Scientist: The target is TusB, a sulfurtransferase complex subunit from a Candidatus Lokiarchaeota archaeon. Its site includes a helix and a neighbouring strand.

Target sequence: MNEKNTIVYLYGFSTRRDDLLESLIKILNEQIQQKVNTSIILIQDGVIGTSQKSKIPLALEKLIKLPITIYAIIPDMQARGIDSIDLRNNIKAIDYEDLVDILVASPKIVSWV

Starting minibinder, 75 residues: MLTDEELKILREAYRKYIRWLTPGMFEYLEDNPEGEFVFEALDESDYVVRVIAEFLTDGAFSWTMIVEPADELLQ

Computed backbone of the complex, before any changes:
Amino acid sequence: MNEKNTIVYLYGFSTRRDDLLESLIKILNEQIQQKVNTSIILIQDGVIGTSQKSKIPLALEKLIKLPITIYAIIPDMQARGIDSIDLRNNIKAIDYEDLVDILVASPKIVSWV
Amino acid sequence: MLTDEELKILREAYRKYIRWLTPGMFEYLEDNPEGEFVFEALDESDYVVRVIAEFLTDGAFSWTMIVEPADELLQ
């Protein structure tokens, strides 16, 4: 396993902008094919739609089906009325300390904000 | 591999700077897409924190934050 191929994406645009998130999904699919260890952290408006109680944006539905680790940042969820207990099963809620831990451990960070 | 001190400084830098650096990196790279954004912070530590970012495509950039021993500033 090549652990040196690790990329963390920060995604802060609204998940209701399907065209933008689908562009990222195309890149993620290529990286999965190349066995890059890839994760994504949904921040800001990127947390929209992560609640099981809301209608899921089409591109977000595609994202959560990918074989990658998906996080959502709790403070941004709270600011938008999203409770961590309602989070979709494939998305992990994290706080700011978890975010820092992930970023410190990541050799490359790509921001879509 | 970072030392325990370097790791502590890096964590503090992420806590302190991450939320305002992202707009600054985007704004600079939008106007200078072939350039490299560099941010340095030298507080009361023996280390400097550097952020290096480069443009990838519309709306996206790659970046890393590193910790280096301060040059001879305190000597």

How do they meet?

Colleague: All structures and binding changes here are computed, not measured. The binder's first helix lies against target Tyr96 to Val104, and its third strand pairs with the backbone of target Ile109 and Ser111.

Scientist: What do Arg11Leu and Tyr14Phe do in that first helix?

Colleague: They are predicted to be very harmful. Originally both positions touch target Val100 and Val104, and the arginine forms a salt bridge with Asp101. No reliable pose emerges, so losing that bridge is only a possible cause.

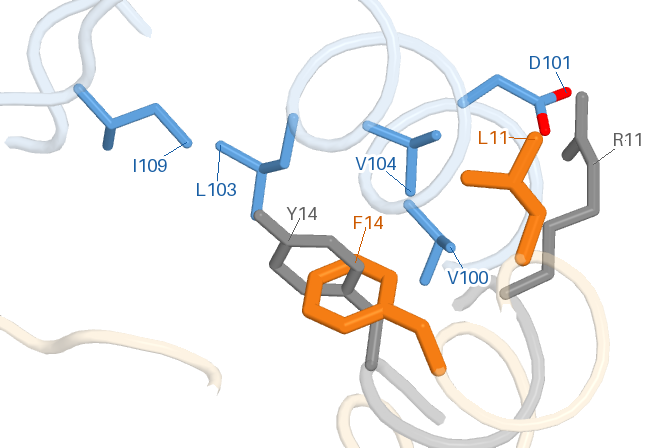
Arg11Leu and Tyr14Phe near target Val100, Asp101 and Val104, with old side chains gray, new ones orange and target residues blue. Each close-up shows one of several predicted models, with close polar atoms joined by dashes; only those that persist from model to model count as bonds in the text.

Scientist: And Arg19Pro in the helix, with Val38Ile and Ile66Asp in the strands?

Colleague: These are predicted to be harmless but bring no gain, so the start remains the incumbent. Proline gives up a hydrogen bond and packing with target Tyr96, which seem dispensable here. The other positions lack steady target contacts.

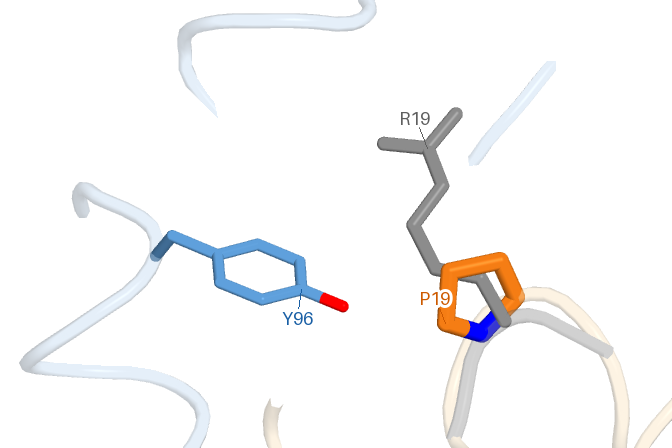
Arg19Pro beside target Tyr96.

Scientist: What about Leu10His, Leu56Arg and Ser62Thr?

Colleague: That gives a poorer predicted binder, with no dependable pose. The helix and strand leucines touch target Val104 and Val110 respectively, and the serine meets Lys108. Charge beside Val110 may be unwelcome, but nothing isolates it.

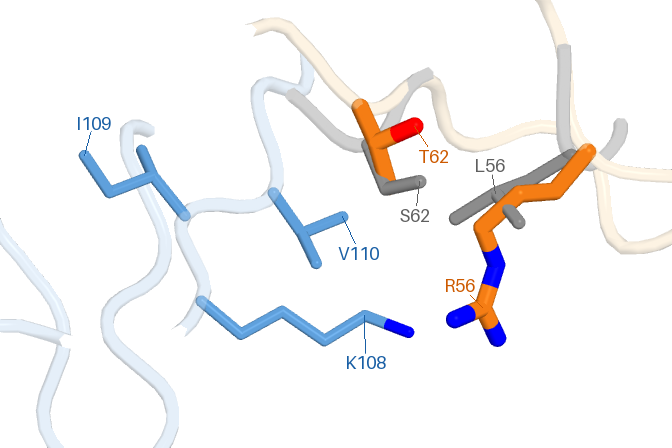
Ser62Thr and Leu56Arg near target Lys108 and Val110.

Scientist: And Ser62Glu with Trp63Phe, in the third strand?

Colleague: The pair is predicted to be helpful and is carried forward. Glutamate adds a salt bridge to target Lys108 and touches Val110. Phenylalanine loses the hydrogen bond to target Ser111 but preserves packing and backbone pairing with Ile109. Charge pairing and a smaller ring could both contribute.

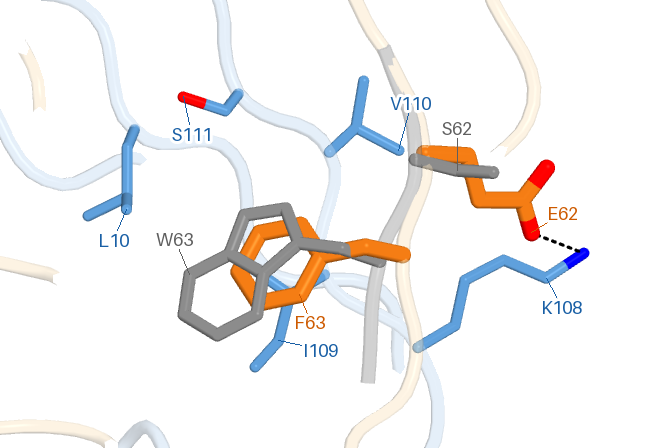
Trp63Phe and Ser62Glu near target Lys108, Ile109 and Ser111.

Scientist: How do Met1Ser, Arg11Lys and Gly59His fare?

Colleague: This variant is predicted to bind more tightly and becomes the incumbent. Where the loop glycine only grazes the target, histidine rests against its Phe13, Leu20 and Trp112, plausibly filling unused space. Lysine keeps the salt bridge to target Asp101 but loses that to Glu97. Binder position 1 makes no lasting contact.

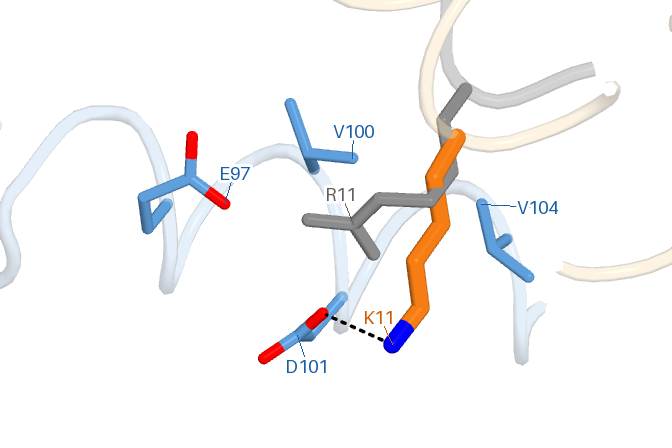
Arg11Lys near target Glu97, Val100 and Asp101.

Scientist: What of Leu10Lys, Thr22Leu and Gly24Glu, along the first helix?

Colleague: They make a better predicted binder, and all are kept. Lysine still touches target Val104, presumably through its hydrocarbon stem. Binder position 22 shifts from target Ile43 to target Leu10, a reasonable partner for leucine, while position 24 has no steady partner. Their separate contributions are unknown.

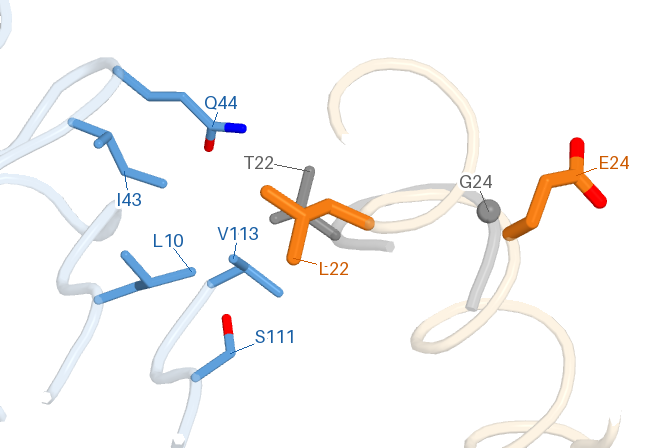
Thr22Leu and Gly24Glu with target Leu10 and Ile43.

Scientist: And a trial of Tyr14Val with Arg15Lys?

Colleague: It is predicted to bind much more weakly. Valine retains tyrosine's contacts with target Val100, Leu103 and Val104. Lysine touches target Tyr96 and Val100 but loses arginine's salt bridge to Glu97, suggesting that reach matters as well as charge.

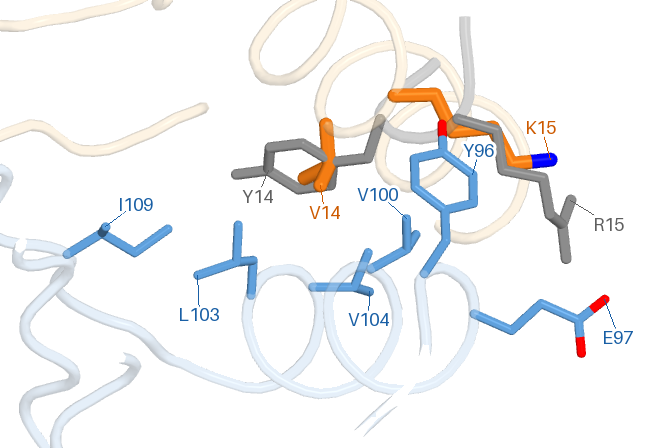
Tyr14Val and Arg15Lys near target Glu97, Val100 and Leu103.

Scientist: What happens with Lys10Phe, Arg15Asn and Leu22Ser?

Colleague: They are predicted to be very harmful, leaving the pose uncertain. In the incumbent these positions meet target Val104, Glu97 and Leu10 respectively. Asparagine cannot form a salt bridge and serine offers little nonpolar surface, so either might contribute.

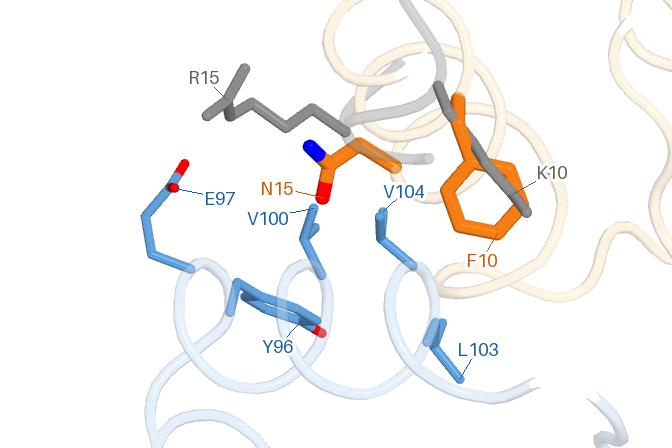
Lys10Phe and Arg15Asn, overlaid on the earlier design's pose, near target Glu97 and Val104.

Scientist: And Lys10Val, Arg19Phe and Glu62Trp?

Colleague: The result is a far poorer predicted binder. Valine keeps target Val104, and phenylalanine adds Leu99 to the Tyr96 contact. Tryptophan, however, abandons target Lys108 and only brushes Ile109 and Val110, perhaps being too bulky for this strand position.

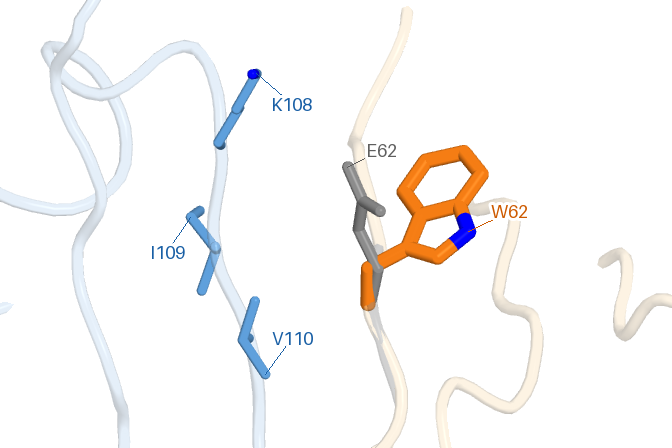
Glu62Trp near target Lys108, Ile109 and Val110.

Scientist: What about Leu56Pro, Ala60Ser and Phe63Ala, in the strands?

Colleague: This variant is predicted to bind far more weakly, with no trustworthy pose. The original residues rest on target Val110, Trp112 and Ile109 respectively. Proline could disrupt its strand, while alanine removes a ring that also reaches target Leu10 and Ser111.

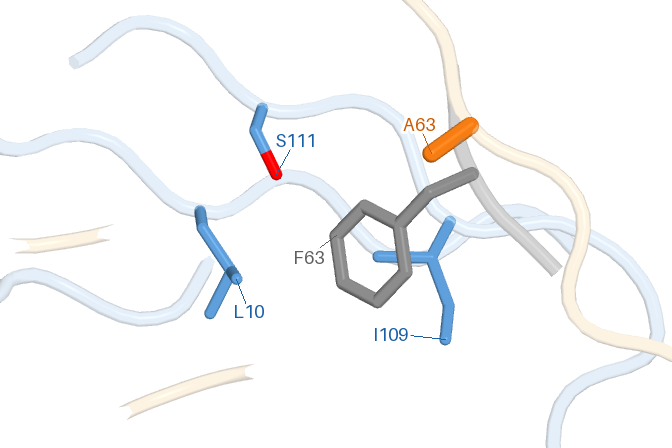
Phe63Ala near target Leu10, Ile109 and Ser111.

Scientist: And Lys11Asn, Phe61Glu and Phe63Asp?

Colleague: They are predicted to be strongly harmful, and the binder cannot be placed reliably. Asparagine removes the charge facing target Asp101. Both phenylalanines pack along the target strand while pairing with its backbone, and acids would probably be costly to bury there.

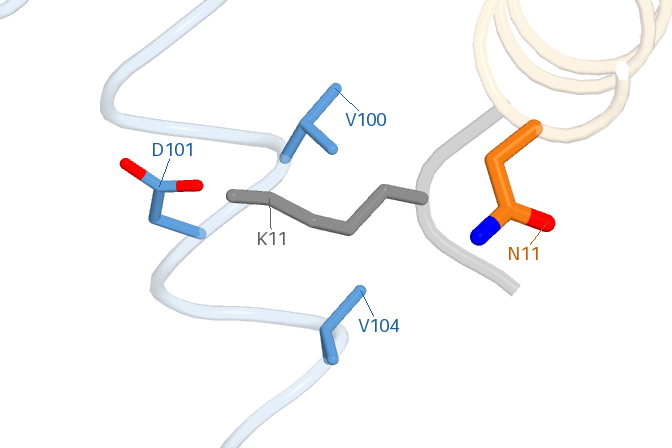
Lys11Asn, overlaid on the earlier design's pose, near target Asp101 and Val104.

Scientist: How does the helix take Tyr14Ile and Glu27Asp?

Colleague: The design is predicted to bind much more weakly. Isoleucine keeps tyrosine's nonpolar partners, and binder position 27 has no steady contact. Elsewhere, binder Arg19, Leu22 and Phe26 lose target contacts while others gain them. The helix may shift, but the contacts offer no clear explanation.

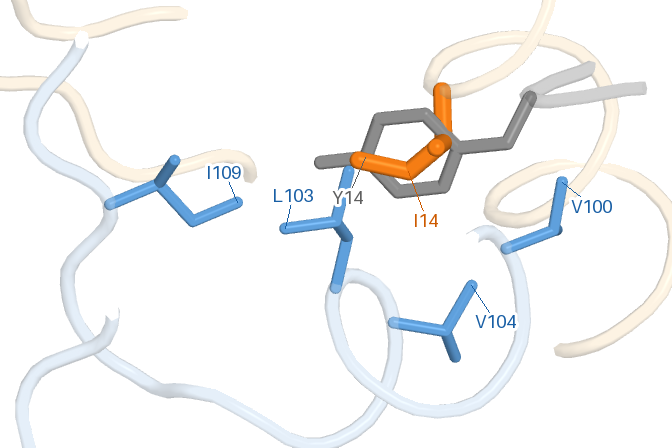
Tyr14Ile near target Val100, Leu103 and Val104.

Scientist: What do Arg15Ala and Leu22Met give?

Colleague: A much poorer predicted binder. Alanine loses the bridge to target Glu97 and scarcely reaches Val100, while methionine trades target Leu10 for Ile43 and Val113. Suspicion again falls on losing the arginine, though it is not changed alone.

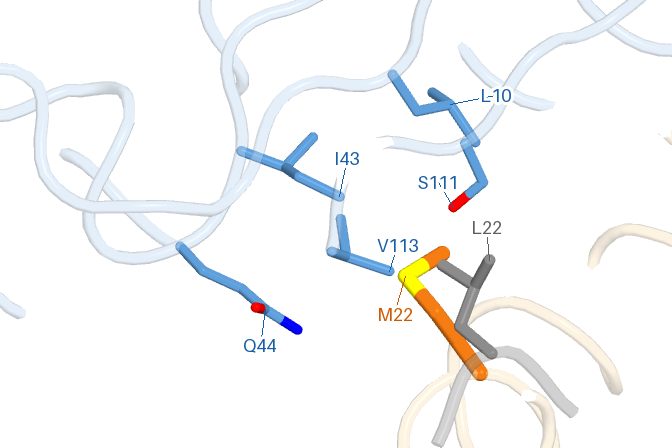
Leu22Met near target Leu10, Ile43 and Val113.

Scientist: And Asp31Glu with Phe63Trp?

Colleague: That pair is predicted to be very harmful. Tryptophan regains the hydrogen bond to target Ser111 but loses packing against it and target Leu10. Since binder position 31, in the helix, has no steady contact, ring fit is the likelier cause.

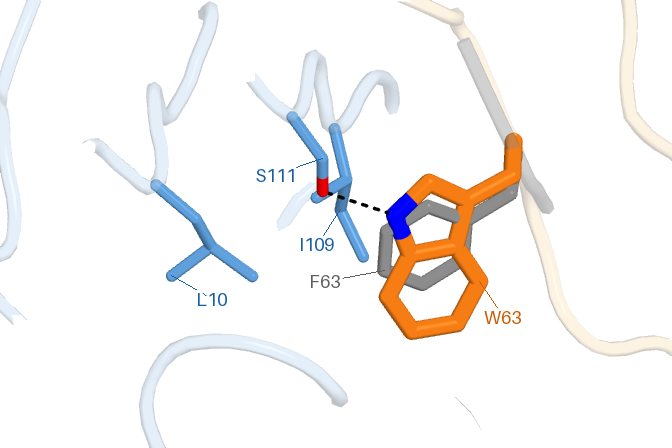
Phe63Trp near target Leu10, Ile109 and Ser111.

Scientist: What about Tyr14Trp, Leu22Gln and Glu62Gln?

Colleague: This variant is predicted to bind far more weakly. Tryptophan adds target Ile109, binder Gln22 moves from target Leu10 to Val113, and binder Gln62 touches target Lys108 and Val110 without offering a charge. Binder Phe63 also loses target Leu10, so the added bulk may unsettle nearby packing.

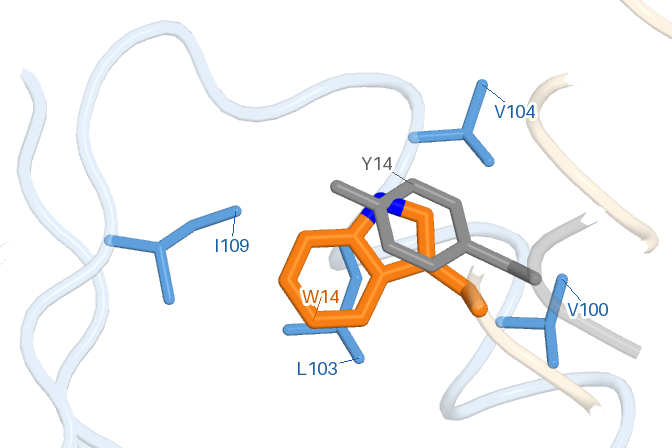
Tyr14Trp near target Val100, Leu103 and Ile109.

Scientist: And a trial of Tyr14Val with Pro23Gly?

Colleague: It is predicted to be helpful, giving a new incumbent. Valine keeps target Val100 and Val104, while binder Leu21 takes over target Leu103. Binder position 23 has no steady contact before or after, but removing proline may let the helix settle differently. The same valine fares badly alongside Arg15Lys, so its companion substitution evidently matters.

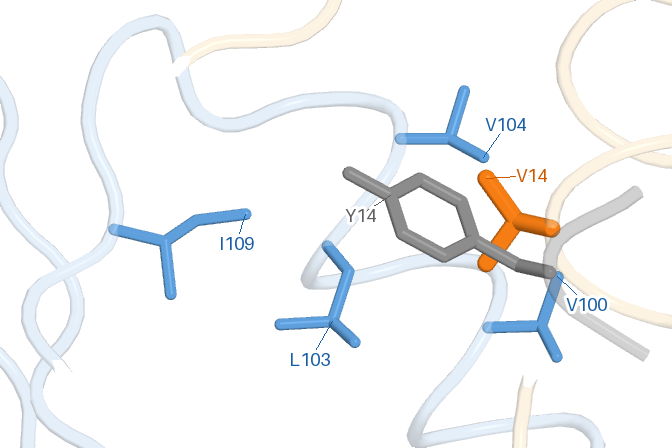
Tyr14Val near target Val100, Leu103 and Val104.

Scientist: How do Lys11Arg, Leu56Val and Phe61Leu fare?

Colleague: They yield a poorer predicted binder. Arginine keeps the bridge to target Asp101 but loses Val104. Leucine preserves backbone pairing with target Ser111 without the ring's packing, and binder position 56 still only skims target Val110. Looser packing may explain the decline.

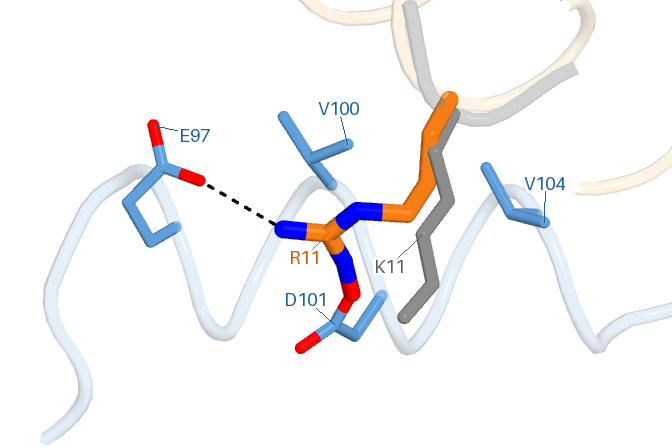
Lys11Arg near target Asp101 and Val104.

Scientist: Which design is best overall?

Colleague: The incumbent that gains Tyr14Val and Pro23Gly, which is predicted to bind far more tightly than the start, with a confidently modelled interface. It also carries Met1Ser, Leu10Lys, Arg11Lys, Thr22Leu, Gly24Glu, Gly59His, Ser62Glu and Trp63Phe.

Its sequence: SLTDEELKIKKEAVRKYIRWLLGEMFEYLEDNPEGEFVFEALDESDYVVRVIAEFLTDHAFEFTMIVEPADELLQ

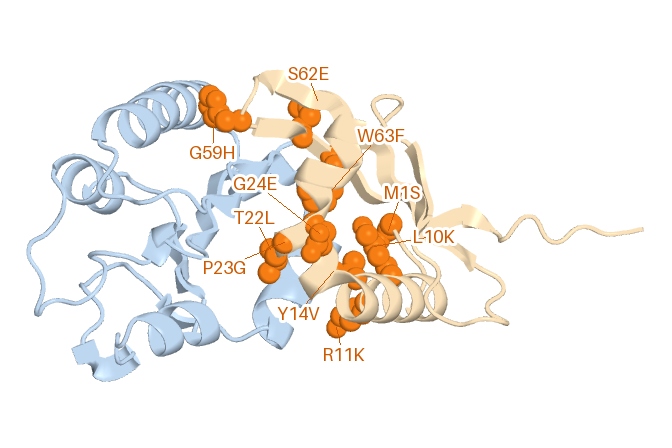
The final complex, with the target pale blue, the binder pale orange and side chains differing from the start as orange spheres.

Scientist: So what does this target want from a binder?

Colleague: The predictions favor a strand paired with target Ile109 and Ser111, carrying phenylalanines at binder positions 61 and 63, with Glu62 facing target Lys108. Nearby, binder His59 covers target Phe13, Leu20 and Trp112.

On the helix, they favor binder Lys11 and Arg15 opposite target Asp101 and Glu97. Binder Val14, Ile18, Leu21 and Leu22 supply nonpolar packing, and Lys10 reaches the backbone of target Val104. Valine at 14 is favored only alongside Gly23.

Because the substitutions come in groups, individual preferences remain inferences. Still, the predictions argue against replacing binder Arg15, putting tryptophan at 14, 62 or 63, or trading the strand's phenylalanines for smaller or acidic side chains.